# Side-chain substitutions in a minibinder against a bacterial MmcQ/YjbR protein

The starting design was a 63-residue helical minibinder, modelled against a bacterial DNA-binding protein of the MmcQ/YjbR family. All structures and binding effects described here were computed, not measured.

Target sequence: MRGAGGMDMEGAAKLALALPEVLGGVGETGYANFDVGGKAMAWSYLARPDPKAARVLVPGVLAVRCAKETKAMLLEAAPERFFTDDHYRTYPAVLVRLEAIEAEELDGLLRGAWKTVAPTAVKKRHPHL

Starting design: MTEEEKFKEWVEKNPETARKAFLKLAKETGHGGFLITADTKKEFLFLYRETPESFFRIYLKMQ

Predicted structure:
């Protein structure tokens, strides 16, 4: 097992795009977006540094769809790598600091997001995922 | 015109209308969840320009 080490957005993209029928990528500015069947499963975080400012891309942070109950557990268990903000508070996605998460854990979260958002037809084509 | 060309023209000529439609879809269905950060026309167009294929795929679900 490789030791504790962070991920970067390119590593996260490799994990997301390895899932069946996932499309997306990392744009020229570093903004990432991944969907399956037109349903977003993970995307880059745009933070608002103050109430009057436009949102800005935060490098190395990925939003990942997850159930609100799972999000609450992750936030409590591992705040060094999982967080939220006021805008995301009630939304079923958790913000992940990629530099603090290991690939195996991120892969598991992305598989969960896929199962949550993938259309029924897609899940039927990939029943062992 | 292709459906994708029609879509791009609509977004670019009607960015606030497009923003509201995509935001509504994101809140109601979970499609395009990243759109919850598109509070302004400028933010919406930034996301559109970064990920136009994703927006088009979502648009097809709106049909």
């Amino acid at each position: 097992m490789r030791g504790a080490g962070g991920m970067d957005m390119e590593g996260a993209a490799k994990l997301a795009l390895a899932l069946p029928e996932v499309l997306g990528g990392v744009g020229e500015t570093g903004y990432a977006n991944f969907d399956v069947g037109g349903k977003a499963m993970a995307w880059s975080y745009l933070a608002r540094p103050d109430p009057k400012a436009a949102r800005v891309l935060v490098p190395g942070v990925l939003a990942v769809r997850c159930a609100k109950e799972t999000k609450a557990m992750l936030l409590e268990a591992a705040p060094e790598r999982f967080f939220t903000d006021d805008h995301y508070r009630t939304y079923p996605a958790v913000l992940v600091r990629l530099e603090a998460i290991e690939a195996e854990e991120l892969d598991g979260l992305l598989r969960g997001a896929w199962k949550t958002v993938a259309p029924t037809a897609v899940k039927k084509r990939h029943p062992h995922l | 015109m292709t459906e994708e060309e029609k879509f791009k023209e609509w977004v670019e000529k009607n960015p606030e209308t497009a923003r509201k439609a995509f935001l509504k879809l994101a809140k109601e269905t979970g499609h395009g969840g990243f759109l919850i950060t598109a509070d302004t026309k400028k933010e919406f167009l930034f996301l559109y320009r970064e990920t136009p294929e994703s927006f088009f795929r979502i648009y097809l679900k709106m049909q």

A long binder loop lay across the target, with His31 against target Lys39 and Phe34 against Asn33, Ala40 and Trp43. Binder Ile36 met target His87, Tyr88 and Tyr91, while Thr37 met Leu46, Arg55 and Tyr88. Binder Asp39 and Glu43 faced a basic patch formed by target Arg48 and Arg55.

Along and just beyond the binder's third helix, Phe46, Leu47, Glu50 and Thr51 covered target Leu46, Tyr31, Thr29 and Asn33. From the fourth helix, Arg57 rested on target Leu23 and formed a salt bridge with Asp35.

## 1. Histidine in place of Ser54, leucine in place of Lys61

Per the model, these fourth-helix substitutions probably boosted affinity. Ser54 and Lys61 had only grazed the target. His54 hydrogen-bonded to target Asn33 and the Gly38 backbone and also lay against Asp35 and Ala40, while Leu61 settled onto Gly38. Either closer fit could have supplied the gain, and the variant became the current lead.

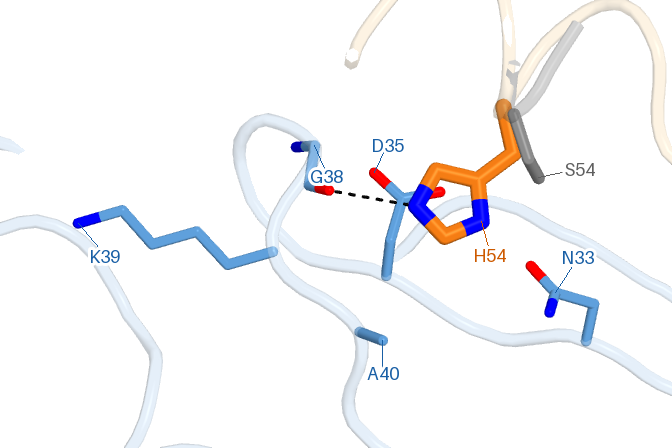
Histidine in place of Ser54, with the old side chain gray, the new one orange, and target Asn33, Asp35, Gly38, Lys39 and Ala40 blue. In every panel, a dashed line is a polar contact in that particular model; only those that persist from model to model count as bonds in the text.

## 2. Valine in place of both Gly33 and Arg57

This variant was predicted to be strongly affinity-reducing and was dropped. It could not be placed reliably, so only the old contacts offered clues. Valine could not reproduce the salt bridge from Arg57 to target Asp35, and it may have crowded the loop where Gly33 had skimmed target Ala40, Trp43 and Tyr91.

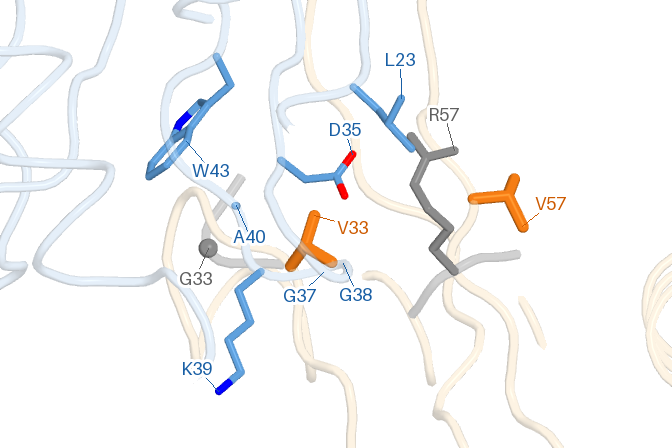
Valine in place of Gly33 and Arg57, laid onto the earlier pose near target Leu23, Asp35, Ala40 and Trp43.

## 3. Isoleucine in place of Leu47, leucine in place of Arg57

Per the model, this pair probably impaired recognition severely, and the current lead stood. No dependable pose emerged. Leucine removed the charge facing target Asp35, and the β-branched isoleucine may have fitted poorly against target Tyr31. Losing Arg57 was a plausible cause, though it had not changed alone.

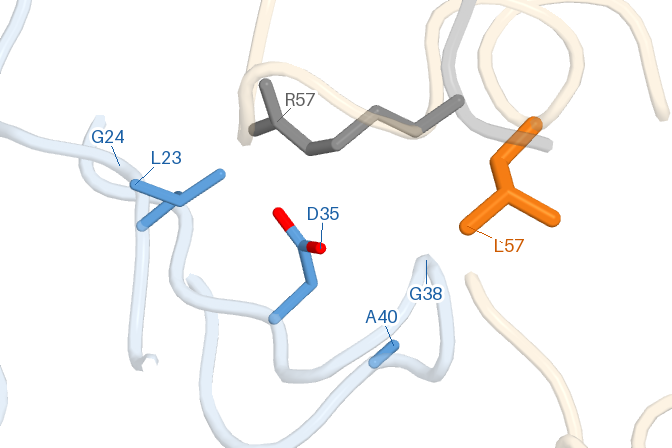
Leucine in place of Arg57, laid onto the earlier pose near target Leu23, Gly24 and Asp35.

## 4. Asparagine in place of Asp39

Carrying this loop substitution, the modelled complex appeared less stable than that of the current lead, which was kept. Asp39 had formed salt bridges with target Arg48 and Arg55, whereas asparagine hardly engaged them. Binder Thr37 also lost its packing against target Leu46. Since the amide is about the size of the acid, charge was probably what mattered.

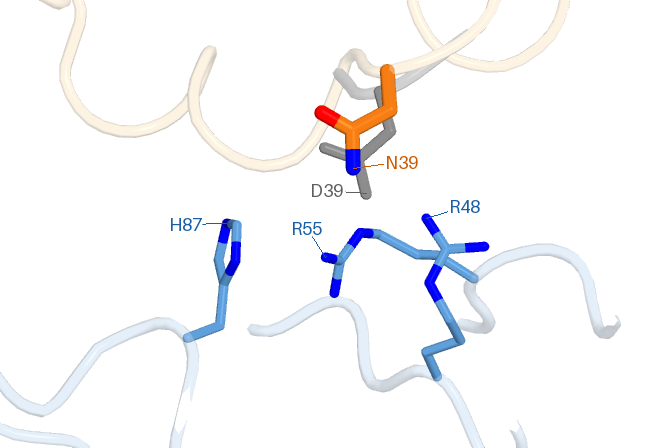
Asparagine in place of Asp39, beside target Arg48, Arg55 and His87.

## 5. Phenylalanine in place of His54

Predicted affinity after this substitution was reduced, so histidine stayed. Phenylalanine still leaned on target Asp35 and Gly38, but lost the hydrogen bonds to Asn33 and the Gly38 backbone, along with packing against Asn33 and Ala40. A ring with no polar atoms seemed a poor match for this partly polar surface.

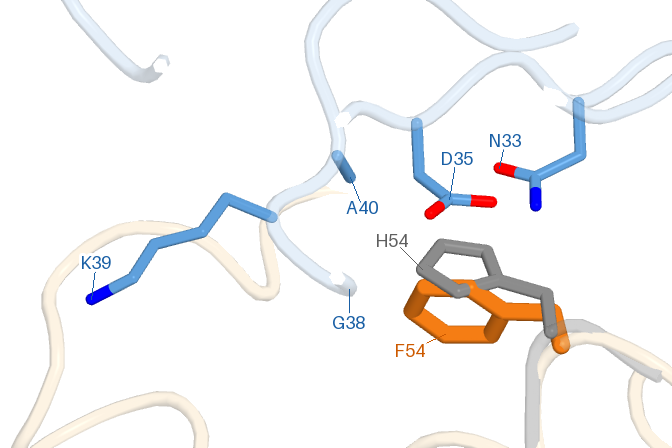
Phenylalanine in place of His54, beside target Asn33, Asp35, Gly38 and Ala40.

## 6. Serine in place of Glu50

In this variant, the computed interaction was greatly weakened, and serine was not kept. From the third helix, Glu50 had hydrogen-bonded to target Thr29 and lain against Thr29 and Tyr31. Serine was probably too short to do the same, although there was no trustworthy pose in which to check.

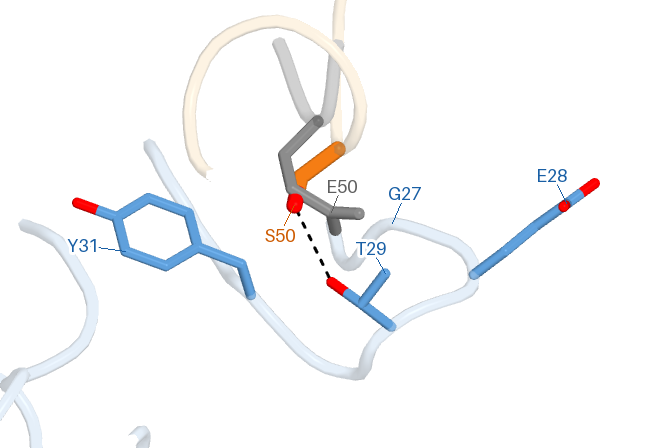
Serine in place of Glu50, near target Gly27, Glu28, Thr29 and Tyr31.

## 7. Methionine in place of Leu47

Per the model, methionine here probably lowered affinity, and leucine was retained. The longer side chain kept the third helix's contact with target Tyr31 and also reached Leu46. In the binder loop, Thr37 lost target Leu46, while Gly33 gained a backbone hydrogen bond to Tyr91 and Phe34 gained packing on Ala40. These contacts did not readily explain the decline.

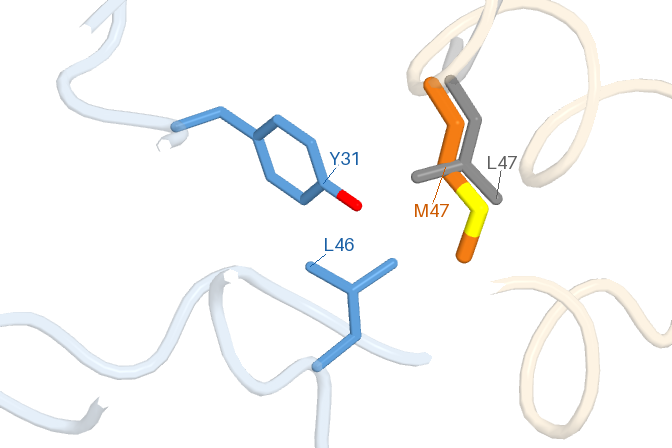
Methionine in place of Leu47, beside target Tyr31 and Leu46.

## 8. Glutamine in place of Thr37

Per the model, this loop substitution probably enhanced recognition. Threonine had rested against target Leu46, Arg55 and Tyr88. Glutamine kept the Leu46 and Tyr88 packing and added hydrogen bonds to Tyr88 and the backbone of Ser44 and Leu46, while its own backbone bonded to Arg55. Its amide apparently reached polar groups that the shorter threonine could not. This variant became the current lead.

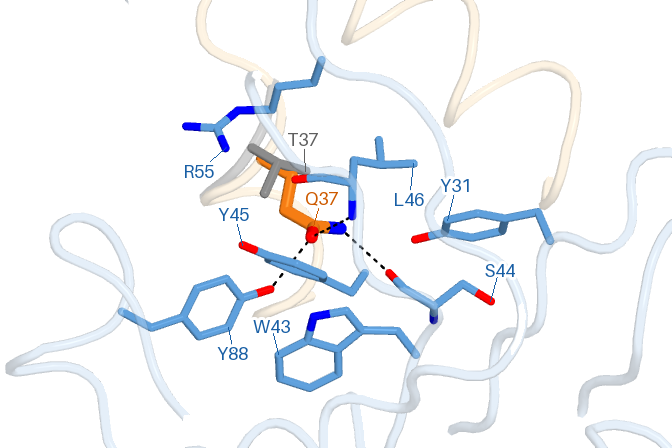
Glutamine in place of Thr37, among target Ser44, Tyr45, Leu46, Arg55 and Tyr88.

## 9. Glutamate in place of both Ala26 and Asp39

With these glutamates, the predicted complex appeared more stable than the current lead's, and both were carried forward. On the second helix, where alanine had made no lasting contact, Glu26 packed against target Tyr91 and hydrogen-bonded to it. Glu39 preserved the salt bridges to target Arg48 and Arg55 and also touched His87. Extra reach may have helped at either site.

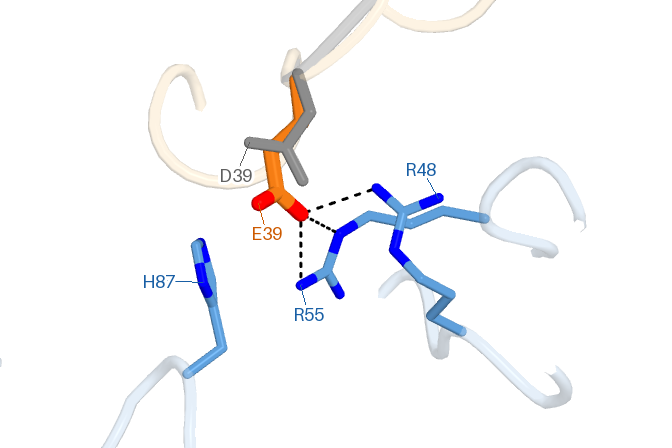
Glutamate in place of Asp39, beside target Arg48, Arg55 and His87.

## 10. Aspartate in place of Glu39, glutamate in place of Arg57

Computed affinity after these substitutions fell sharply, and neither was kept. Asp39 still paired with the target arginines but lost His87. Glu57 gave up the salt bridge to target Asp35 and only brushed Leu23. Target Gly38 lost contact with binder Leu61 and met His31 instead. Since earlier leads had tolerated Asp39, the likelier cause was placing a negative charge near target Asp35.

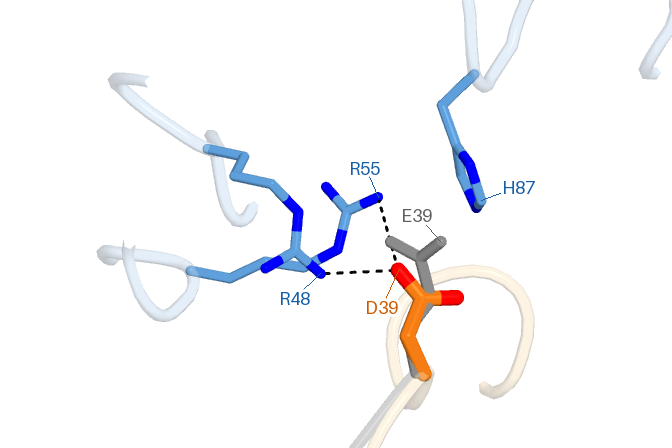
Aspartate in place of Glu39, beside target Arg48, Arg55 and His87.

## 11. Phenylalanine in place of Leu25, serine in place of His54

In this variant, the predicted interaction was strengthened, making it the current lead. Neither leucine nor phenylalanine at position 25, on the second helix, contacted the target consistently. Ser54 kept a hydrogen bond to target Asn33 but shed histidine's other contacts, while binder Phe34 gained packing on Asn33 and Arg57 on Asp35. Serine may have let these residues settle, or Phe25 may have steadied the binder's fold; the contacts did not decide between them.

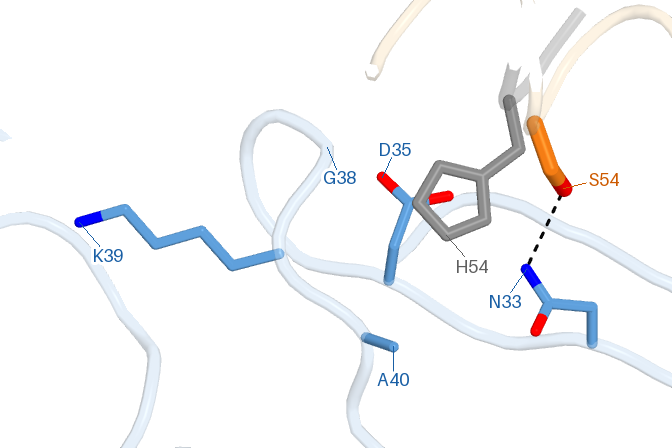
Serine in place of His54, near target Asn33, Asp35, Gly38 and Ala40.

## 12. Alanine in place of Gly32, valine in place of Ile58

Per the model, this pair probably lowered affinity a great deal, leaving the current lead unchanged. The variant's placement was uncertain. Loop residue Gly32 had only skimmed target Ala40 and Arg65, and Ile58 on the fourth helix had scarcely reached Gly38. With so little direct contact to lose, a disturbed binder conformation seemed plausible.

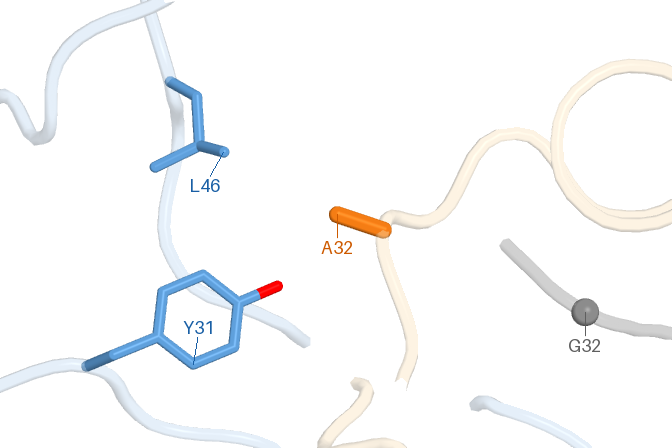
Alanine in place of Gly32, laid onto the earlier pose with target Tyr31 and Leu46.

## 13. Tryptophan in place of Phe34, methionine in place of Glu50

The prediction classed this variant as strongly affinity-reducing, and it was set aside. Trp34 retained contact with target Asn33 and Trp43. Met50 lay against target Thr29, Tyr31 and Leu57, but hydrogen-bonded to Thr29 only through its backbone.

Elsewhere, binder Thr29 and His31 gained contacts with target Lys39 and Gly38, respectively, while binder Glu26 lost Tyr91 and Gly30 lost its backbone hydrogen bond to target Arg65. The bulkier ring may have displaced the loop, or the missing carboxylate may have been costly.

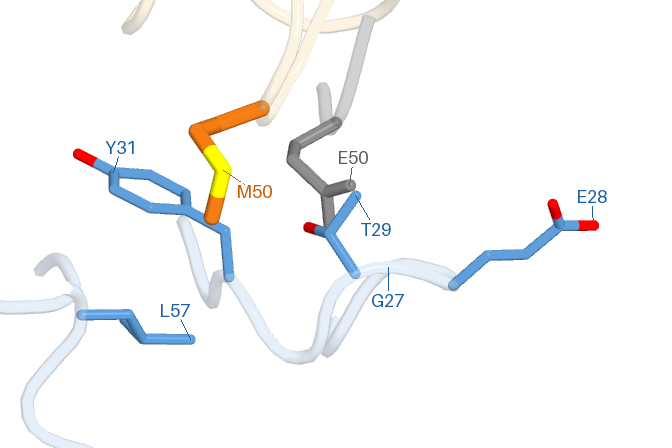
Methionine in place of Glu50, near target Thr29, Tyr31 and Leu57.

## 14. Asparagine in place of Gln37, isoleucine in place of Leu61

Per the model, these substitutions probably impaired recognition badly, and neither was adopted. Asn37 touched target Leu46 and hydrogen-bonded to Tyr31, but lost glutamine's bonds to Ser44, Leu46 and Tyr88. Ile61 merely grazed target Gly37 and Gly38. Although binder Ile36 gained target Trp43, the links from Glu26 to target Tyr91 and Gly30 to Arg65 disappeared. Similar chemistry seemingly could not compensate for altered length or branching.

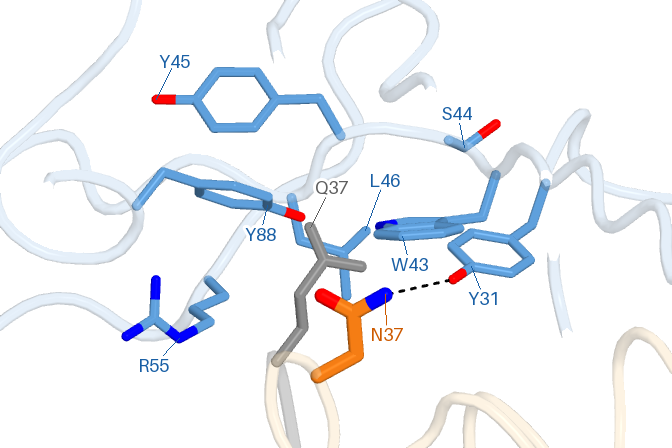
Asparagine in place of Gln37, among target Tyr31, Ser44, Leu46 and Tyr88.

## 15. Methionine in place of Glu39, lysine in place of Glu50

Carrying this pair, the modelled complex appeared far less stable, and the current lead stood. No convincing pose was found. Methionine could not form salt bridges with target Arg48 and Arg55, and lysine reversed the charge beside target Thr29 and Tyr31. Both may have contributed, since removing either acid alone had already hurt the prediction.

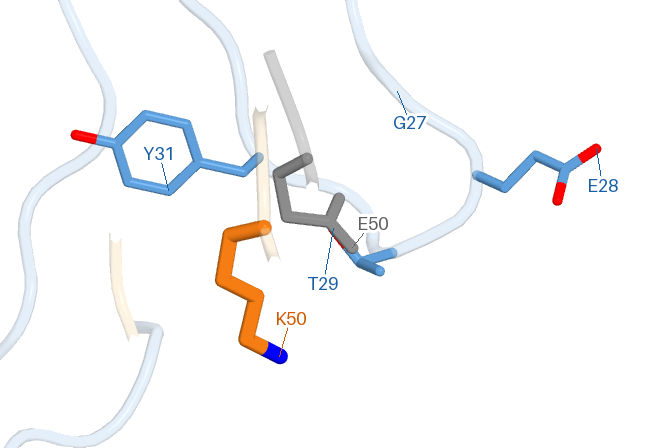
Lysine in place of Glu50, near target Gly27, Glu28, Thr29 and Tyr31.

## 16. Aspartate in place of Gly33, lysine in place of Leu61

Expected affinity after these substitutions was much reduced, and both were discarded. Asp33 formed a salt bridge with target Arg65, touched Trp43 and hydrogen-bonded to Tyr91, as the glycine backbone had. Binder Gln37 and Ser54 also gained hydrogen bonds. However, Lys61 lost leucine's packing on target Gly38, and binder Glu26 and Gly30 let go of Tyr91 and Arg65. The aspartate may have made its contacts at the expense of a better loop arrangement.

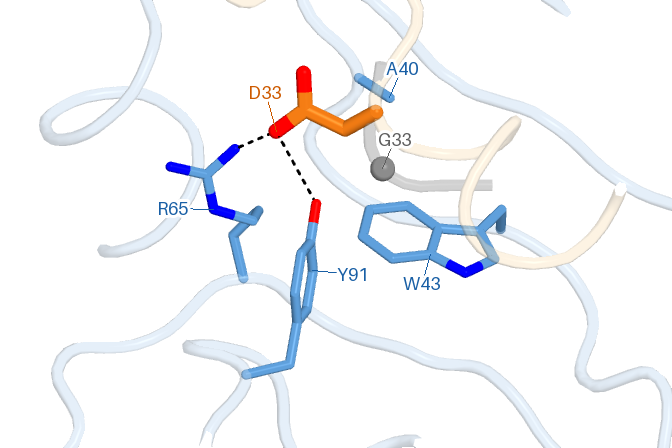
Aspartate in place of Gly33, among target Ala40, Trp43, Arg65 and Tyr91.

## 17. Alanine in place of Gly32

With this substitution alone, the predicted interaction was greatly weakened, so glycine stayed. Where glycine had brushed target Ala40 and Arg65, alanine made no persistent contact. The binder shifted, separating Glu26 from target Tyr91 and Gly30 from Arg65. An added methyl group was enough, perhaps because the loop needed backbone angles that only glycine adopts easily. This could also have accounted for variant 12.

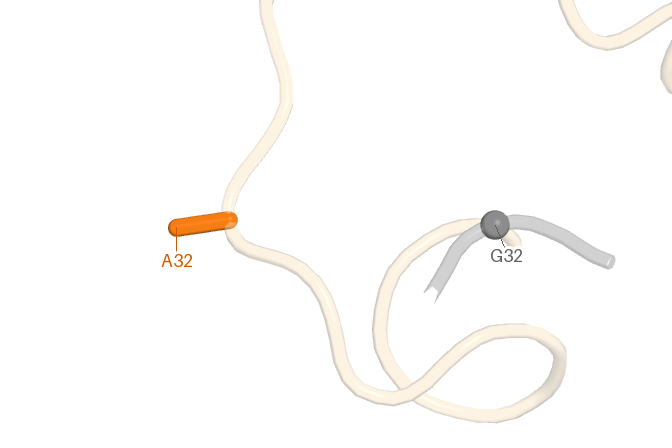
Alanine in place of Gly32, with the old binder laid onto the new pose and no target residue near enough to draw.

## The best design

Variant 11 was the best overall, with far better predicted binding than the start and a confidently modelled interface. It carried Phe25, Glu26, Gln37, Glu39 and Leu61, with position 54 returned to serine. Only Gln37 had shown its benefit as a lone substitution.

Final design: MTEEEKFKEWVEKNPETARKAFLKFEKETGHGGFLIQAETKKEFLFLYRETPESFFRIYLLMQ

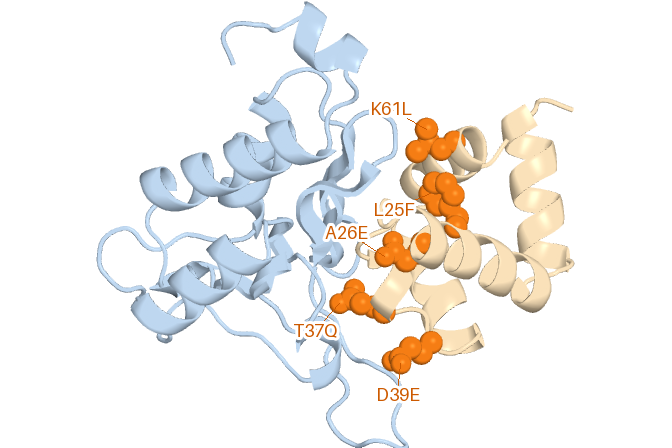
The final complex, with the target pale blue, the binder pale orange and side chains that differ from the start as orange spheres.

## What this target wants from a binder

The predictions favored a closely fitted binder loop, with Phe34 against target Asn33 and Trp43, and Ile36 against His87, Tyr88 and Tyr91. Position 37 did best with glutamine, long enough to bond to the target backbone at Ser44 and Leu46. Glycine was favored at 32 and, less certainly, at 33. Several of the poorest variants lost the links from binder Glu26 to target Tyr91 and from the Gly30 backbone to Arg65.

They also favored complementary charges: an acid at binder position 39, alongside Glu43, facing target Arg48 and Arg55, and arginine at 57 facing target Asp35, although Arg57 was never changed alone. On the binder's helices, the preferred set was Leu47 and Glu50 at target Tyr31 and Thr29, a side chain at 54 able to hydrogen-bond to Asn33, and probably Leu61 over Gly38.

The predictions argued against neutralizing or reversing those charges, adding side chains at positions 32 and 33, and exchanging polar contacts for hydrophobic bulk. New contacts at a substituted residue were an unreliable guide when others were lost elsewhere in the interface.